Scientist: The target is a DUF3658 domain-containing protein from Xanthomonadaceae: MSDSQYEPADAAPDEAALKRIAALRPEQLQAIDAVLMNACDGQWRKVASVVGRAMGCIPDRVPGIPDGFYAARVSGLVARGLLESQGDLSRMRYSEVRLTMKPAGSV

The starting antibody Fv is: VH: QVQLVQSGAEVKKPGASVKVSCKGSGYTFTDYAMHWVRQAPGQRLEWIGEILLGTGTAYYNQKFKGRVTLTVDISASTAYMELSSLRSEDTAVYYCARENEGSYSGWALDVWGQGTLVTVSS VL: DVVMTQSPLSLPVTPGEPASISCRSSQSLQYSSGRNYLNWYLQKPGQSPQLLIYGASNRFSGVPDRFSGSGSGTDFTLKISRVEAEDVGVYYCMQSFQSPETFGQGTKVEIK

Where do they meet?

Colleague: Numbering each chain sequentially, VH faces the target's basic R45, K46, R53 and R93, while VL covers target Q86, Y94 and E96. All structures and binding changes here are computed, not measured.

Scientist: The first candidate has VH L to F at position 52 and S to D at 103, with VL Y to W at 31 and R to K at 35. What happens?

Colleague: Predicted binding is improved, making this the incumbent, the design we build on. In CDR-H2, VH F52 reaches beyond target A48 to K46 and R93, whose long side chains can suit an aromatic ring. In CDR-H3, VH D103 hydrogen-bonds to target Q43 and W44. In CDR-L1, VL K35 trades packing against target W44 for a salt bridge to E96, while VL W31 still covers target Q86 and G87. No single mutation can take the credit.

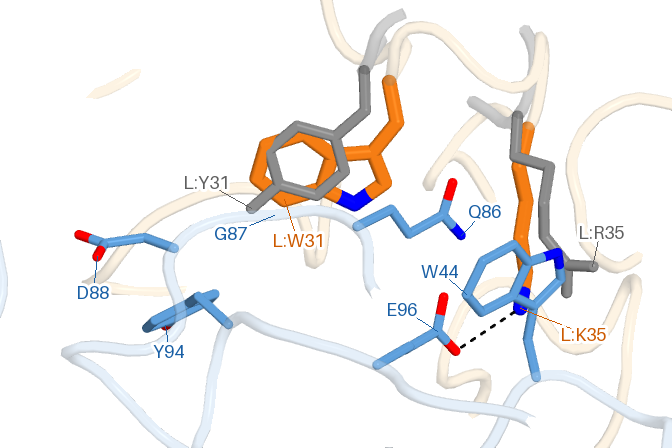
VL Y to W at 31 and R to K at 35 near target W44, Q86 and E96, with old side chains gray, new ones orange and target residues blue. Each close-up shows one of several predicted models, with close polar atoms joined by dashes; only those that persist from model to model count as bonds in the text.

Scientist: What about VH A to G at position 108, in CDR-H3, and VL Q to V at 30, in CDR-L1?

Colleague: They are predicted to destabilize the complex greatly. Neither position consistently touches the target, yet VH F52, T55 and D103 each lose a contact. Glycine may loosen the loop, but that is an inference.

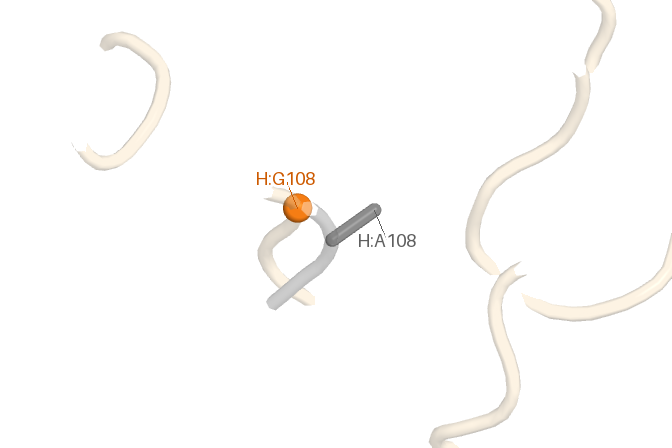
VH A to G at 108, with no target residue close enough to draw.

Scientist: And VH E to Y at position 50, with VL Y to H at 37 and S to N at 99?

Colleague: Predicted binding is sharply reduced, and no reliable arrangement emerges. In the incumbent, VH E50 pairs with target K46 and R93, VL Y37 hydrogen-bonds to target E96, and VL S99, in CDR-L3, to target R93 and Y94. Disturbing that polar network is a plausible cause.

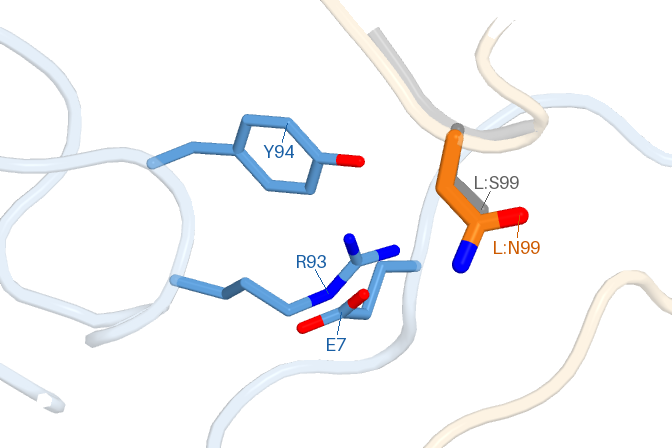
VL S to N at 99, overlaid on the incumbent's pose near target E7, R93 and Y94.

Scientist: Next comes VH F to Y at position 52, Y to N at 59 and D to R at 103, plus VL S to G at 99.

Colleague: This is predicted to destabilize the complex severely. The antibody shifts, VH N59 loses the tyrosine's contact with target E7, and VL G99 loses the bond to target R93. VH R103 merely grazes target Q43, giving up the aspartate's hydrogen bonds and bringing positive charge toward a basic patch.

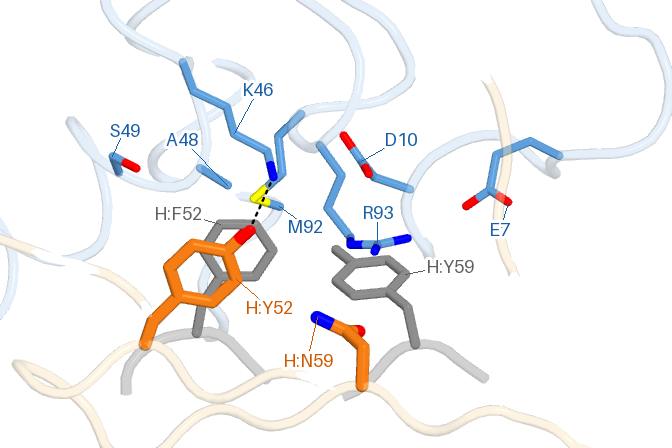
VH F to Y at 52 and Y to N at 59 near target E7, K46, A48 and R93.

Scientist: How about VH W to Y at position 107, with VL F to Y at 97, Q to L at 98 and S to E at 99?

Colleague: Predicted binding is reduced. The smaller ring at VH 107, in CDR-H3, keeps target K46 and E96 but loses Y94. VL E99 gains a salt bridge to target R93, though repulsion from nearby target E7 may offset it.

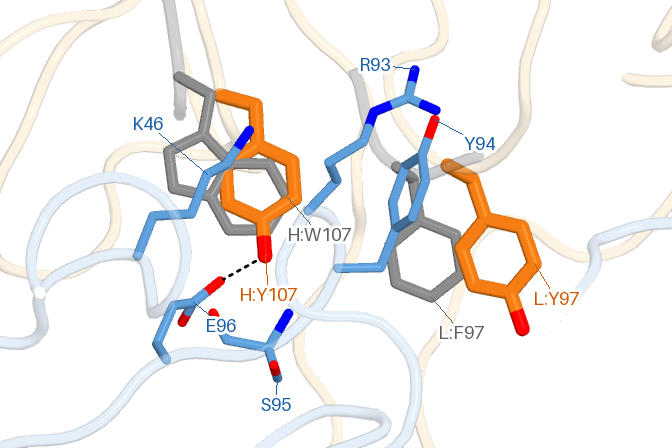
VH W to Y at 107 and VL F to Y at 97 near target K46, Y94 and E96.

Scientist: Suppose we take VH T to R at position 55 and G to R at 102, with VL Y to R at 37?

Colleague: Predicted binding is greatly reduced. VH R55 retains target M55 but loses the threonine's packing against V51 and D67. VL R37 does form a salt bridge with target E96, but so much added positive charge probably suits this basic site poorly.

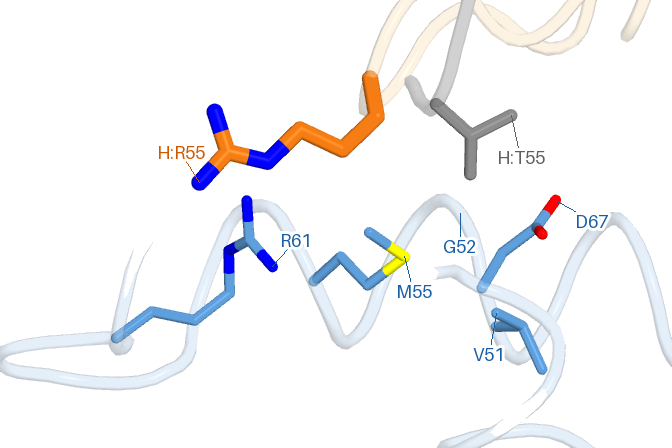
VH T to R at 55 near target V51, M55 and D67.

Scientist: What of VH T to R at position 57 and Y to H at 59, with VL W to N at 31 and K to Y at 35?

Colleague: That candidate is predicted to destabilize the complex markedly. VL N31 only brushes the surface tryptophan covered, VL Y35 gives up the salt bridge to target E96, and VH H59 loses target E7. A new salt bridge from VH R57 to target D67 apparently cannot compensate.

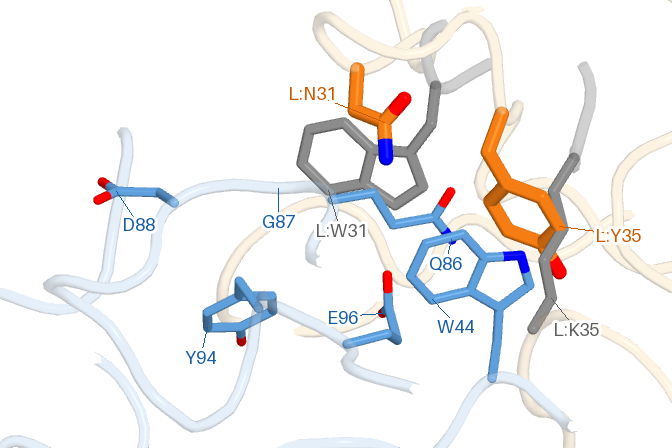
VL W to N at 31 and K to Y at 35 near target Q86, G87 and E96.

Scientist: Then VH E to R at position 101, with VL Y to R at 37, F to T at 97 and S to R at 99?

Colleague: Predicted binding is much reduced. VH E101, in CDR-H3, pairs with target R45 and R53, so arginine there faces like charges. VL R99 pairs with target E7 but sits beside the positive R93, and VL R37 loses its hold on target E96. Repulsion likely contributes.

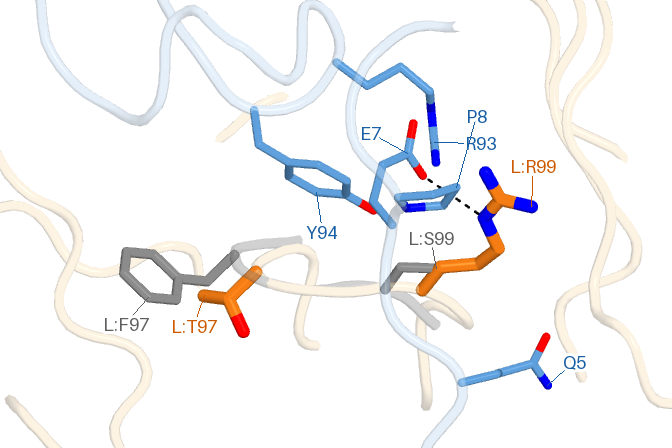
VL S to R at 99 and F to T at 97 near target E7, R93 and Y94.

Scientist: Consider VH G to L at position 54, E to D at 101 and G to M at 102, plus VL Q to F at 98.

Colleague: These are predicted to destabilize the complex greatly, leaving the antibody's placement uncertain. The incumbent's VH G54 lies by target G52, and VH G102 by target Q43 to R45. Bulky replacements may not fit, though there are no dependable new contacts to confirm it.

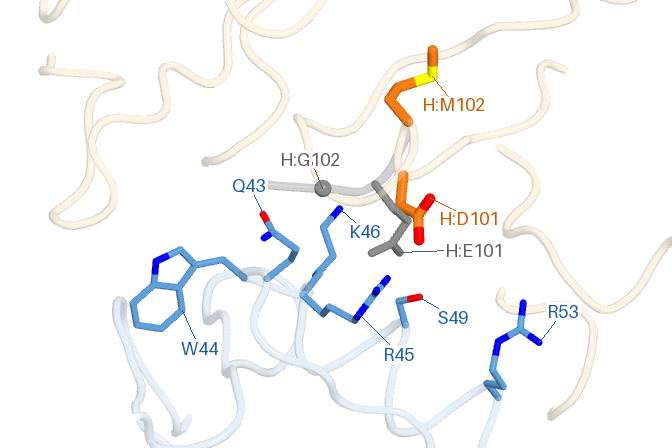
VH E to D at 101 and G to M at 102 near target Q43, R45 and R53.

Scientist: And VH G to H at position 54 and W to Q at 107, with VL E to W at 101?

Colleague: Predicted binding is reduced. The antibody docks differently, with VH Q107 against target G52 and R53 instead of K46, Y94 and E96. In CDR-L3, VL W101 abandons the salt bridge to target R93. Both original residues may help anchor the pose.

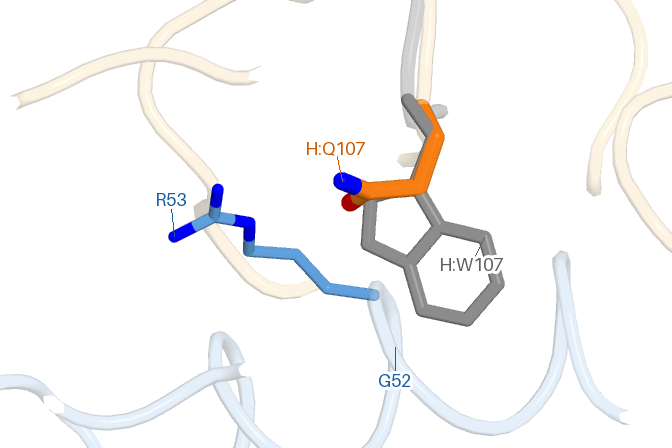
VH W to Q at 107 near target G52 and R53, with the old binder overlaid on the new pose.

Scientist: What about VH L to P at position 53 and G to S at 106, with VL Q to V at 30?

Colleague: This candidate is predicted to stabilize the complex and becomes the incumbent. None of these loop residues steadily contacts the target, so the effect seems indirect, perhaps through stiffer loops. VH E101 and G102 gain backbone hydrogen bonds to target R45, and VH D103 swaps its hydrogen bonds for a salt bridge there. VL V30 also appears in an earlier losing candidate, so its own effect is unresolved.

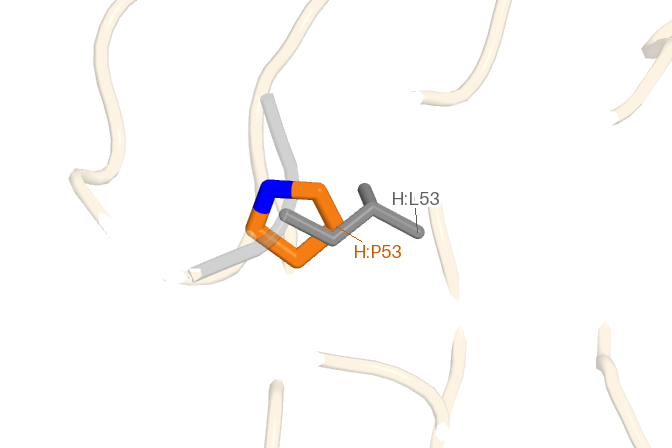
VH L to P at 53, with no target residue close enough to draw.

Scientist: How does VH fare with Y to W at position 59, G to N at 102 and D to F at 103?

Colleague: Predicted binding is steeply reduced. VH 102 and 103 both lose their bonds to target R45. VH W59 exchanges target E7 for M92, and VH F52 leaves target K46, A48 and R93, possibly displaced by the larger ring.

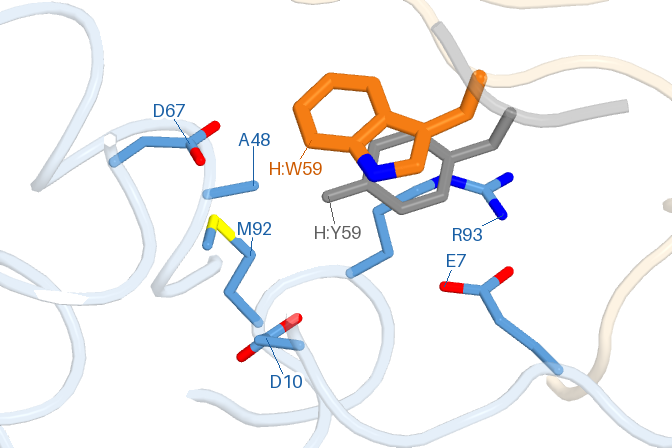
VH Y to W at 59 near target E7, M92 and R93.

Scientist: And VH F to L at position 52 and E to Y at 101, with VL K to R at 35?

Colleague: They are predicted to destabilize the complex substantially. VH L52 touches only target A48, and VH Y101 rests against target R53 without a salt bridge. VL R35 still pairs with target E96, so the VH losses look the likelier cause.

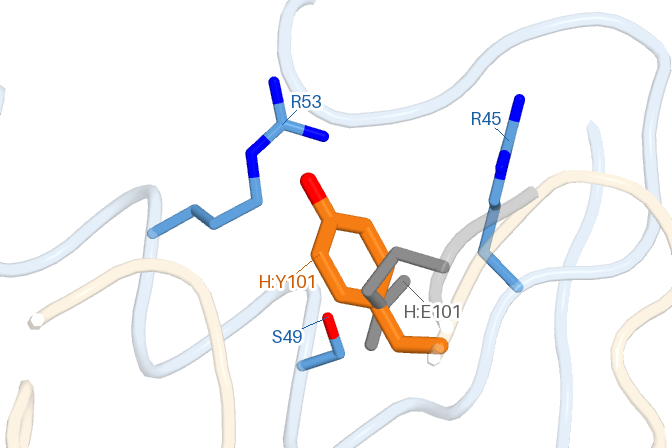
VH E to Y at 101 near target R45, S49 and R53.

Scientist: What follows from VH G to A at position 54, E to D at 101 and Y to T at 104?

Colleague: Predicted binding is greatly reduced. The shorter VH D101 keeps target R45 and R53 but loses S49, VH T104 drops a backbone bond to target Q43, and VH A54 meets target G52. These modest changes don't fully explain so large a drop.

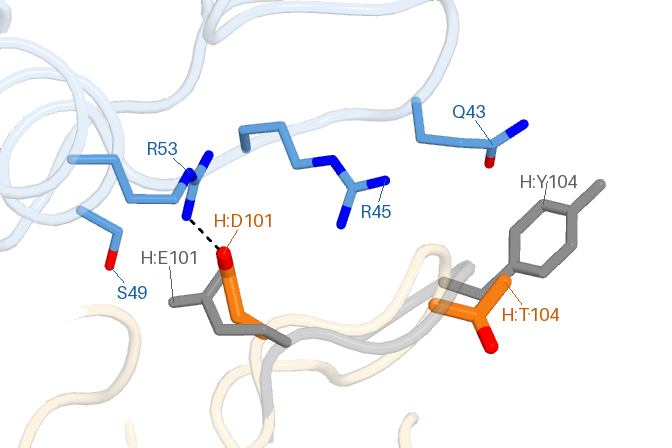
VH E to D at 101 and Y to T at 104 near target Q43, S49 and R53.

Scientist: And VH N to D at position 100 with L to M at 109?

Colleague: Predicted binding is improved, and both mutations are kept. Neither CDR-H3 position has a lasting target contact, and VH E50 even loses some packing against target R93, so contacts don't explain the gain. Extra negative charge might help from a distance.

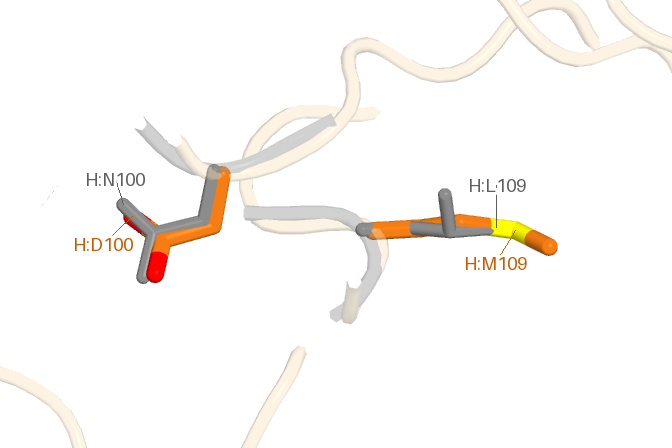
VH N to D at 100 and L to M at 109, with no target residue close enough to draw.

Scientist: Which design is best overall?

Colleague: That last candidate, with predicted binding far better than the start's: VH: QVQLVQSGAEVKKPGASVKVSCKGSGYTFTDYAMHWVRQAPGQRLEWIGEIFPGTGTAYYNQKFKGRVTLTVDISASTAYMELSSLRSEDTAVYYCAREDEGDYSSWAMDVWGQGTLVTVSS VL: DVVMTQSPLSLPVTPGEPASISCRSSQSLVWSSGKNYLNWYLQKPGQSPQLLIYGASNRFSGVPDRFSGSGSGTDFTLKISRVEAEDVGVYYCMQSFQSPETFGQGTKVEIK

It carries VH F52, P53, D100, D103, S106 and M109, with VL V30, W31 and K35.

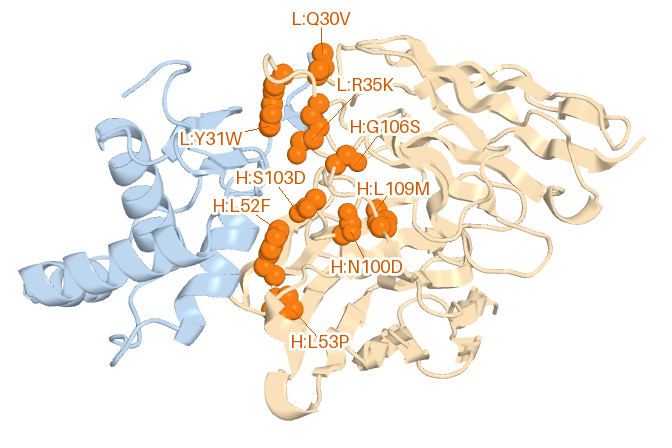
The final complex, with the target pale blue, the binder pale orange and side chains that differ from the start as orange spheres.

Scientist: So what does this target want?

Colleague: The predictions favor acids facing its basic residues: VH E50 and E99 at target K46, VH E50 and VL E101 at target R93, VH E101 at target R53, and VH D103 at target R45. They favor aromatic packing from VH F52, Y59 and W107 and VL W31, with VL K35 and Y37 bonding to target E96. Small residues seem best at VH 54, 55 and 102 and VL 99. Since the mutations come in groups, each preference is an inference, but the predictions argue against adding arginines, removing those acids or shrinking the aromatic anchors.